# Fitting a nanobody to a NUDIX hydrolase

A surface that mixes charged side chains, exposed backbone and greasy patches poses an awkward chemical problem. A binder has to cover the greasy parts without stripping water from polar groups and leaving them with no partner. The site considered here, on a NUDIX family hydrolase from the Terrabacteria group, has all three features.

The target sequence, which may be one domain of the protein: MKELWDAYDKDINKQELTLVRGEKIPKGYYHLVSEIIVYHKDKIILLTQRSFDKKIAPGLYEASSSGSVLKGETPLEAAKRELYEETGIKVTELIPTYKEIHEEFQTIFYGFIAKVDIQKDSIVLQKEETINYIWLSKEELLKLIQTDKYIPSHIKRLKEGLEKLDD

The starting nanobody: ELQLVESGGGLVQAGGSLTVSCAASGRTYDVDLLGWSRQAPGKERELVAGIAVGGITYYADTVKGRFTISRDNAKNTLYLQMNSLKPEDTAMYYCAAIFLLSRAGDAAYWGQGTQVTVSG

The two are predicted to dock like this:
Amino acid sequence: MKELWDAYDKDINKQELTLVRGEKIPKGYYHLVSEIIVYHKDKIILLTQRSFDKKIAPGLYEASSSGSVLKGETPLEAAKRELYEETGIKVTELIPTYKEIHEEFQTIFYGFIAKVDIQKDSIVLQKEETINYIWLSKEELLKLIQTDKYIPSHIKRLKEGLEKLDD
Amino acid sequence: ELQLVESGGGLVQAGGSLTVSCAASGRTYDVDLLGWSRQAPGKERELVAGIAVGGITYYADTVKGRFTISRDNAKNTLYLQMNSLKPEDTAMYYCAAIFLLSRAGDAAYWGQGTQVTVSG
Repeated sequence: MKELWDAYDKDINKQELTLVRGEKIPKGYYHLVSEIIVYHKDKIILLTQRSFDKKIAPGLYEASSSGSVLKGETPLEAAKRELYEETGIKVTELIPTYKEIHEEFQTIFYGFIAKVDIQKDSIVLQKEETINYIWLSKEELLKLIQTDKYIPSHIKRLKEGLEKLDD
Repeated sequence: ELQLVESGGGLVQAGGSLTVSCAASGRTYDVDLLGWSRQAPGKERELVAGIAVGGITYYADTVKGRFTISRDNAKNTLYLQMNSLKPEDTAMYYCAAIFLLSRAGDAAYWGQGTQVTVSG
């Protein structure tokens, strides 16, 4: 079954075009991706570790969850859905942080913070996709991204999201 | 801007060897995988080799043991050494920069490609 996306222009106006994952996106159109940082009341951040079976970024970490915005969804709805699917965390609210346009890949990234007060061992992973999770302080995470253990293409946006944690 | 410029393609007889190169410039620091893809006429583009952050390499089963990917960080140049070439290796070879967009989605930026033709 094909995964479908709504198309947007650079000013984020929904267009009448439907995009298909894996097919070329026509010039002037963009799809949306939601990214979520999980921030615990104890001032720690959830990281998930990709399976070593993945071709891209095997065994690397990201904070915390991400996914494409599906046809008919808003970025907020997609963020809540992806967070629940990937970690088992249900939230009613998310704090928007950044919006970043990536011209080369015709993608607009929407960042969110999920502030949680859950049991730290309550995370439920999609075991074929994600093999582990850890909780790090902001300081520990900033050290981790200086290593080769974090997904490189996500670091700049992560830093922007981390600047919003103390709001 | 990321720029990828391939070179070194050509005509080679079956059983022979060839090295293709890719000069990379611009924002290479946030690429999740640098690699080589190929596309033969009438076939889908296929990632044949890649090198990730930390130096971990990937090879498609069709080229394992015959192809070697390497990177010269000082020159920011990616190489593919192709040995024991077969007519089935005939394709346009593209240097690719691959970015992980989401947990399940990725995108690739390619250079213009360099043709490798294996005769005989």

Every statement about binding here rests on a prediction, and the structures too are computed rather than measured. Residues are numbered sequentially along each chain, not by an antibody scheme. In each trial, a script makes one or two substitutions in the best design so far, called the reference.

## Trial 1: R103L

R103, in the binder's CDR3 loop, forms a salt bridge with target E86, a hydrogen bond to T130 and backbone hydrogen bonds with R50 and S66. Replacing it with leucine is predicted to destabilize the complex. L103 keeps none of these contacts and only grazes target R21. This polar spot probably needs arginine's reach and charge, and R103 stays.

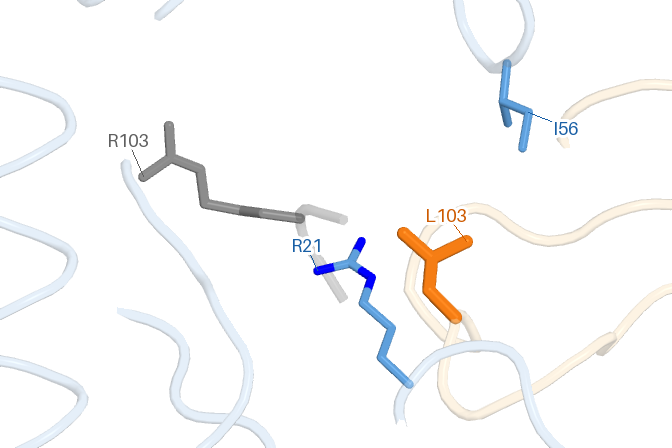
R103L near target R21 and I56, with the old side chain overlaid in gray, the new one in orange and target residues in blue. Here and below, any dashes link polar atoms that lie close in one sampled model; the description keeps to bonds found in a majority of the models.

## Trial 2: V53I and L100H

In CDR2, V53 rests against target D148 and P152. In CDR3, L100 lies among target R50, I56 and I151 and makes backbone hydrogen bonds with S153 and H154. Together, V53I and L100H are predicted to destabilize the complex severely, and both are discarded.

I53 retains only P152. H100 gains a hydrogen bond to R50 but leaves both isoleucines, and binder R103 loses its backbone hydrogen bonds. A polar ring may suit this greasy spot poorly, though neither substitution is tested alone.

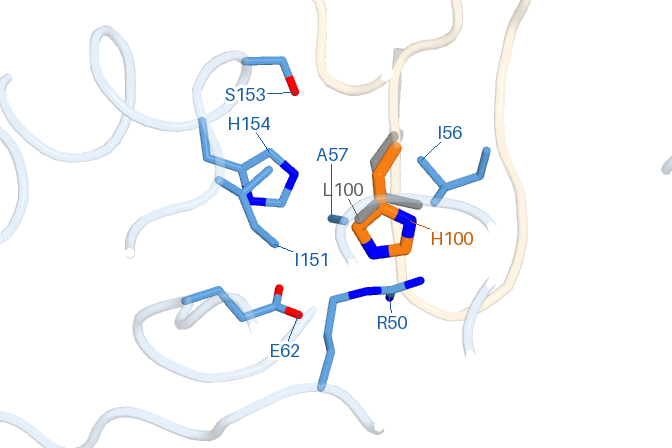
L100H among target residues including R50, I56, I151 and H154.

## Trial 3: V53P

Binder V53, still against target D148 and P152, now becomes proline. The substitution is predicted to stabilize the complex and enters the reference. P53 touches target L60 and P152, while binder A52 meets target P58 and binder I56 meets target F52. Proline restricts the backbone, which may hold CDR2 in a shape that fits this nonpolar patch.

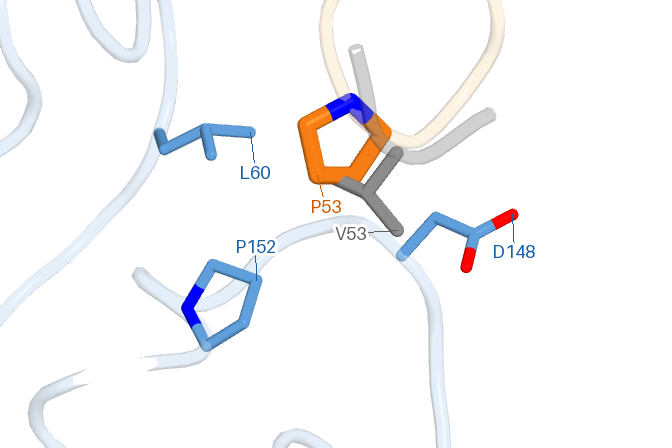
V53P beside target L60, D148 and P152.

## Trial 4: D30Q and I56F

D30 in CDR1 shares a backbone-to-backbone hydrogen bond with target S153, and binder I56 contacts target F52 and P58. With glutamine and phenylalanine in their places, predicted stability is about the same, so the reference stands.

Q30 leans on P152 instead, and F56 keeps only P58. Binder R27 loses a salt bridge with target E104, and the recent A52 contact with P58 and P53 contact with L60 also go. The contacts do not explain why this costs so little.

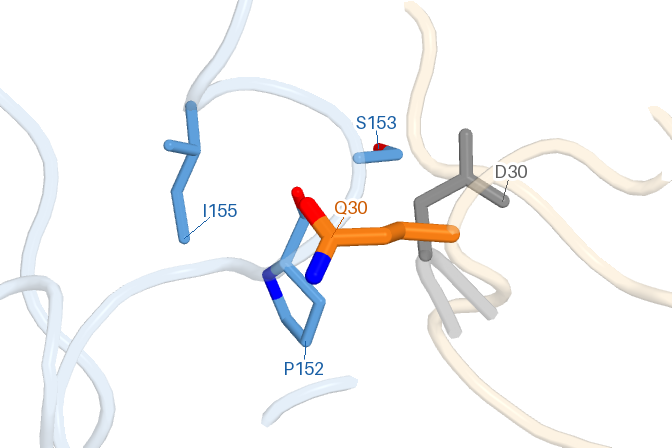
D30Q beside target P152, S153 and I155.

## Trial 5: A104D and G105D

In the reference, CDR3 residues A104 and G105 only brush target R21. Changing both to aspartate is predicted to stabilize the complex, and the pair is carried forward.

D104 makes a backbone hydrogen bond with R21 and a salt bridge with target K54, although it sits near the like charge of E129. D105 settles against target W5 and R21. The larger side chains seem to engage surface that was underused, but the gain cannot be assigned to either one.

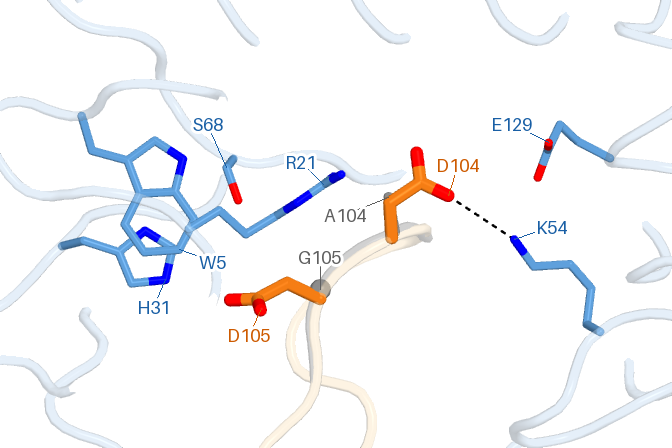
A104D and G105D with target residues including W5, R21, K54 and E129.

## Trial 6: Y29L

Y29 in CDR1, which scarcely reaches target P152, becomes leucine. The modelled complex is neither stabilized nor destabilized appreciably, and tyrosine stays. L29 is just as peripheral. Elsewhere, binder L100 gains a backbone hydrogen bond with target S153, while binder R103 loses its bond to target T130.

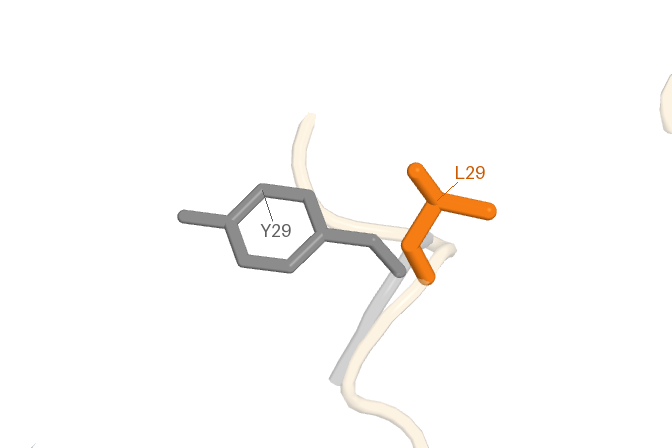
Y29L, with no target residue close enough to be drawn.

## Trial 7: D104L and D105R

Binder D104, paired with target K54, becomes leucine, and D105, against target W5 and R21, becomes arginine. The prediction is a destabilized complex, so the aspartates remain.

L104 keeps the backbone bond with R21 but cannot form the salt bridge. R105 contacts target W5 and H31. Losing a polar partner for K54 and bringing positive charge near R21 are both plausible causes.

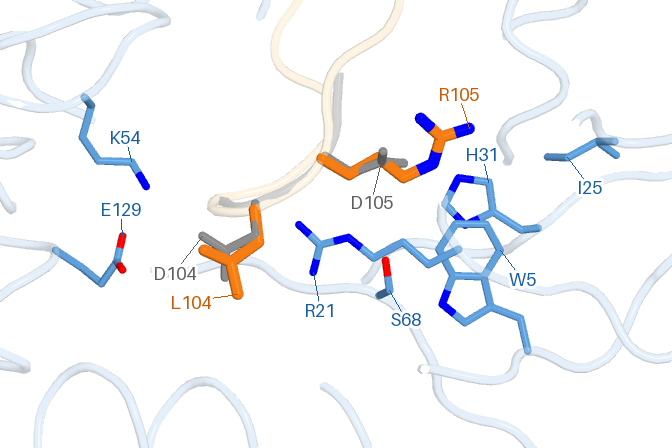
D104L and D105R with target residues including W5, R21, H31 and K54.

## Trial 8: D30G and A52V

Binder D30 touches target P152 and bonds to the backbone of S153, while A52 in CDR2 contacts target P58. Substituting glycine and valine, respectively, is predicted to destabilize the complex, and neither is kept.

G30 has only faint contact with P152 and S153. V52 still meets P58, but its neighbour P53 leaves target L60. Glycine may loosen CDR1, or valine may nudge CDR2 out of place.

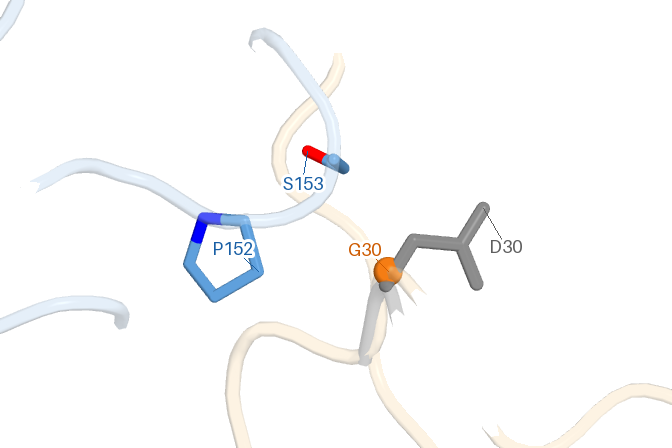
D30G beside target P152 and S153.

## Trial 9: V31I

V31 in CDR1 lies at the fringe of target P152. Enlarging it to isoleucine leaves predicted stability essentially unchanged, and valine is retained. The extra carbon apparently finds nothing to cover, since I31 remains at the fringe.

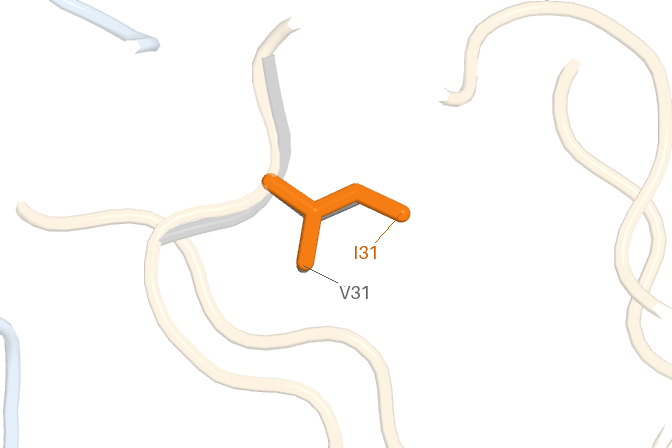
V31I, with no target residue near enough to show.

## Trial 10: D105Y

Tyrosine replaces binder D105, which lies against target W5 and R21. The complex is predicted to be about as stable as before, so the reference holds.

Y105 keeps both contacts and adds target H31, while binder D104 switches its salt bridge from target K54 to R21. Negative charge therefore appears dispensable at position 105.

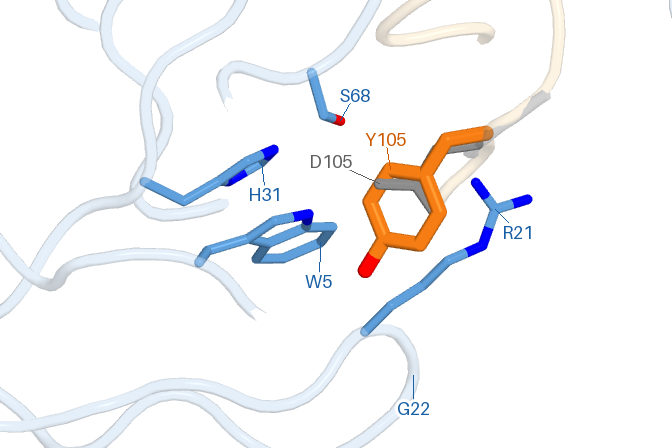
D105Y with target residues including W5, R21 and H31.

## Trial 11: Y29T

Binder Y29, in marginal contact with target P152, is changed to threonine. This has no clear effect on computed stability and is not adopted. T29 also hardly meets P152, which may be why aromatic, aliphatic and small polar residues fare alike here.

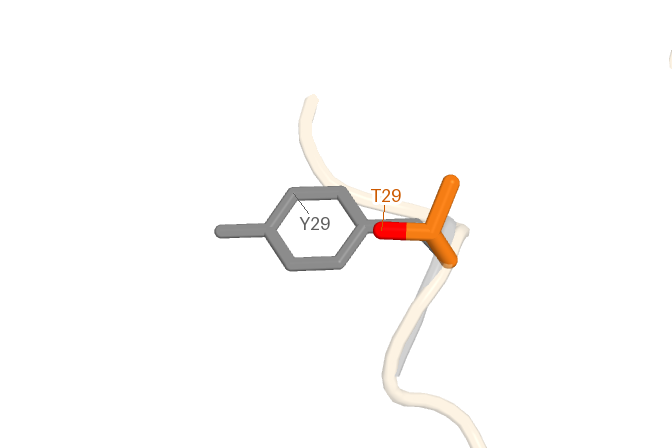
Y29T, with no target residue within drawing range.

## Trial 12: L101N

L101 in CDR3 sits against the ring of target F105. Asparagine, similar in size but polar, is predicted to destabilize the complex, and leucine stays.

N101 leaves F105 to form a hydrogen bond with target T107. Binder A52, P53 and D104 also lose contacts. The new bond probably cannot repay the lost hydrophobic packing and the cost of taking an amide out of water.

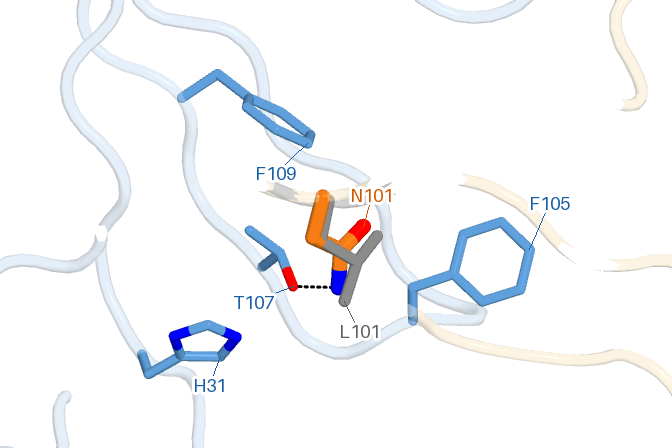
L101N among target H31, F105, T107 and F109.

## Trial 13: S102L and D104E

CDR3 residue S102, tucked against target V33 and G67, becomes leucine. Binder D104, which bridges to target K54, becomes glutamate. The combination is predicted to destabilize the complex and is dropped.

L102 adds contact with target S68, and the glutamate pairs with R21 instead of K54. Meanwhile, CDR2 loses contacts with target F52, P58 and L60. Added bulk in CDR3 may shift the whole binder, but either substitution could be responsible.

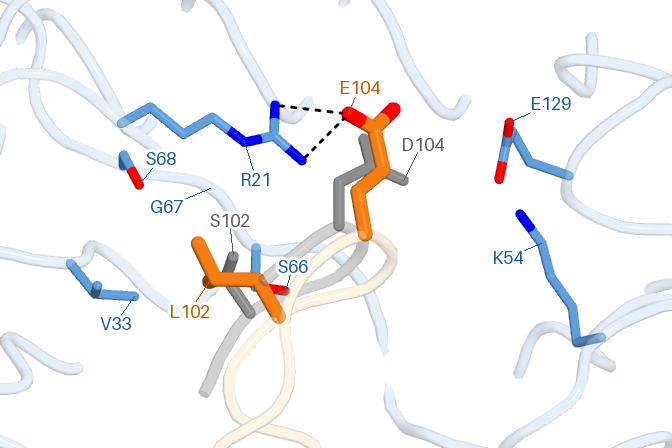
S102L and D104E with target residues including R21, V33, K54, G67 and S68.

## Trial 14: D104N

Binder D104 sits between target K54 and E129, and asparagine removes its charge while preserving its shape. Predicted stability holds level, and the reference keeps aspartate.

N104 hydrogen bonds to K54 and retains the backbone bond with target R21. Giving up the salt bridge may be balanced by relief from the repulsion with E129.

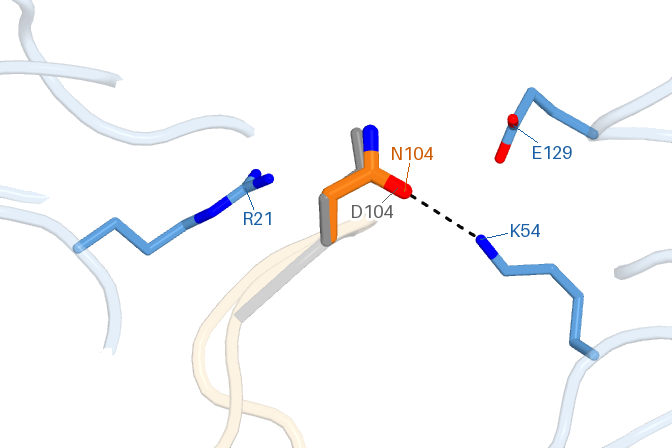
D104N with target R21, K54 and E129.

## Trial 15: Y109E

Y109, at the end of CDR3, rests on target E104. Glutamate here is predicted neither to stabilize nor to destabilize the complex, so tyrosine remains. Binder E109 lies against target F105 instead, suggesting that this position does not require a ring.

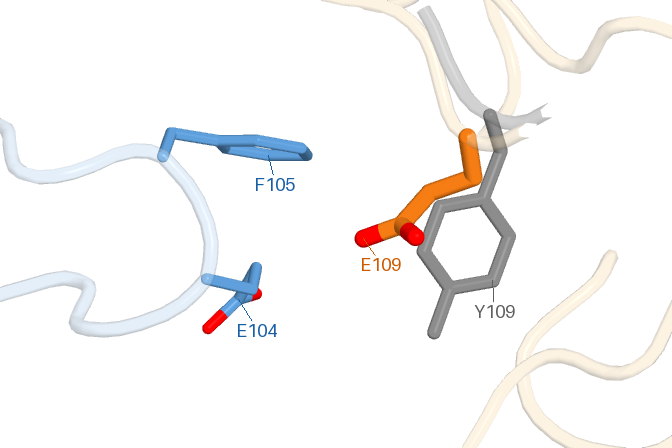
Y109E beside target E104 and F105.

## Trial 16: V31T

Threonine puts a hydroxyl in place of a methyl on binder V31, which only skims target P152. The change is neutral in the prediction and is set aside. T31 is similarly distant, so like position 29 it probably contributes little directly.

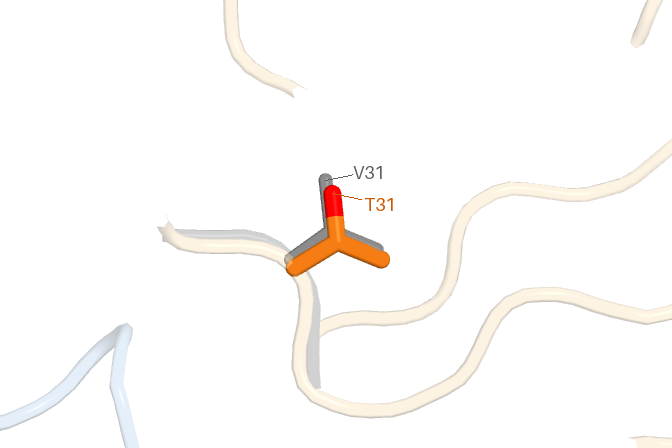
V31T, with no target residue close enough to appear.

## Trial 17: L33Q

L33 in CDR1 contacts target I56. Exchanging it for glutamine is predicted to stabilize the complex, and this design becomes the reference.

Q33 still lies against that isoleucine and adds hydrogen bonds to the backbone of target K55 and A57. Binder D32 gains contact with target I151 and P152, and binder L100 with A57. The likely advantage is that glutamine satisfies exposed backbone groups while preserving the packing, whereas L101N gave up its original partner for a hydrogen bond.

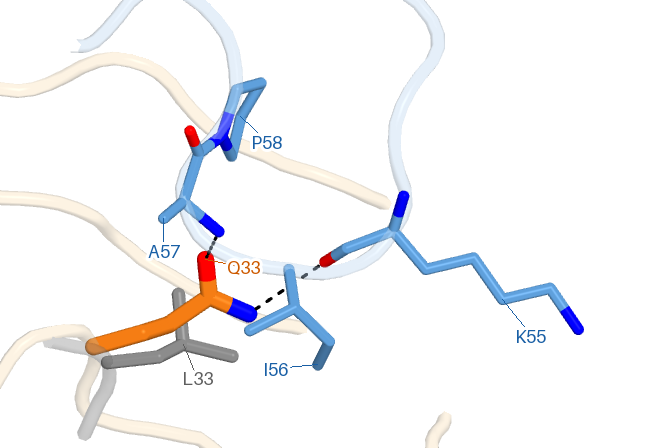
L33Q along target K55, I56, A57 and P58.

## Trial 18: A107G

A107 in CDR3 touches target F105, and glycine removes its methyl group. Little changes in the predicted stability of the complex, and alanine is kept. G107 almost loses F105, while binder I56 picks up target G59. The methyl contact may be minor, or offset by this rearrangement.

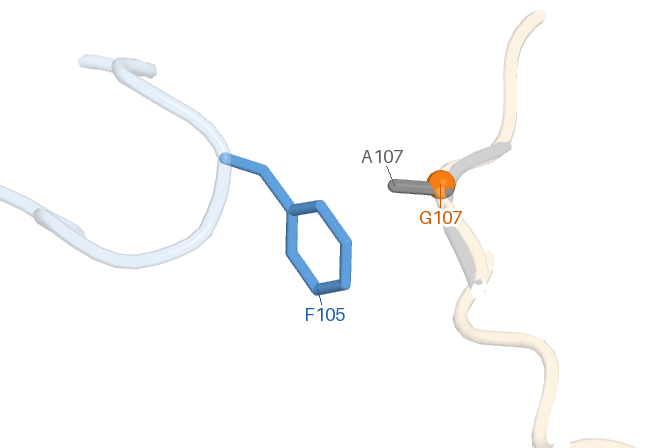
A107G beside target F105.

## The resulting design

The best design overall carries L33Q, V53P, A104D and G105D. It is predicted to form a far more stable complex than the starting nanobody, and its interface is modelled with confidence.

Its sequence: ELQLVESGGGLVQAGGSLTVSCAASGRTYDVDQLGWSRQAPGKERELVAGIAPGGITYYADTVKGRFTISRDNAKNTLYLQMNSLKPEDTAMYYCAAIFLLSRDDDAAYWGQGTQVTVSG

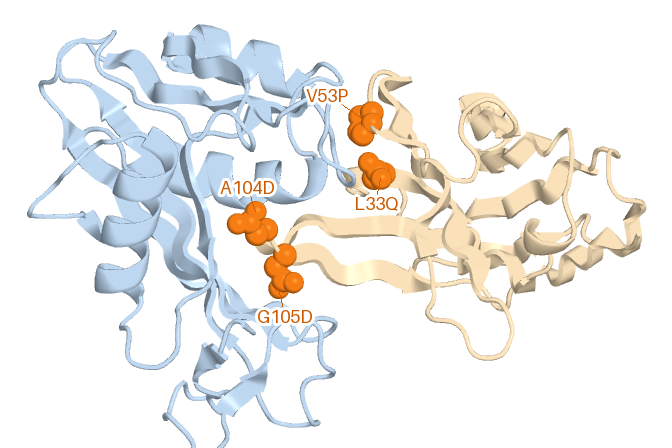
The final complex, with the target in pale blue, the binder in pale orange and the side chains that differ from the start as orange spheres.

## What this target wants from a binder

The predictions favor a CDR3 that combines hydrophobic and polar anchors. That means leucine at 100 against target I56 and I151, leucine at 101 against target F105, and arginine at 103 for target E86. Binder position 104 suits aspartate or asparagine facing target K54, and 105 accepts aspartate or tyrosine against target W5 and R21.

In the other loops, they favor glutamine at 33 to bond with the backbone of target K55 and A57, and proline at 53 against target L60 and P152. Binder D30 and D32 hold target S153, although D32 is never varied. The substitutions tried at binder positions 29, 31, 107 and 109 make little predicted difference.

The predictions argue against a hydrophobic replacement for binder R103 or a polar one for L101. With less certainty, because these come from paired substitutions, they also discourage histidine at 100, extra bulk at 102, leucine at 104 with arginine at 105, and glycine at 30 with valine at 52.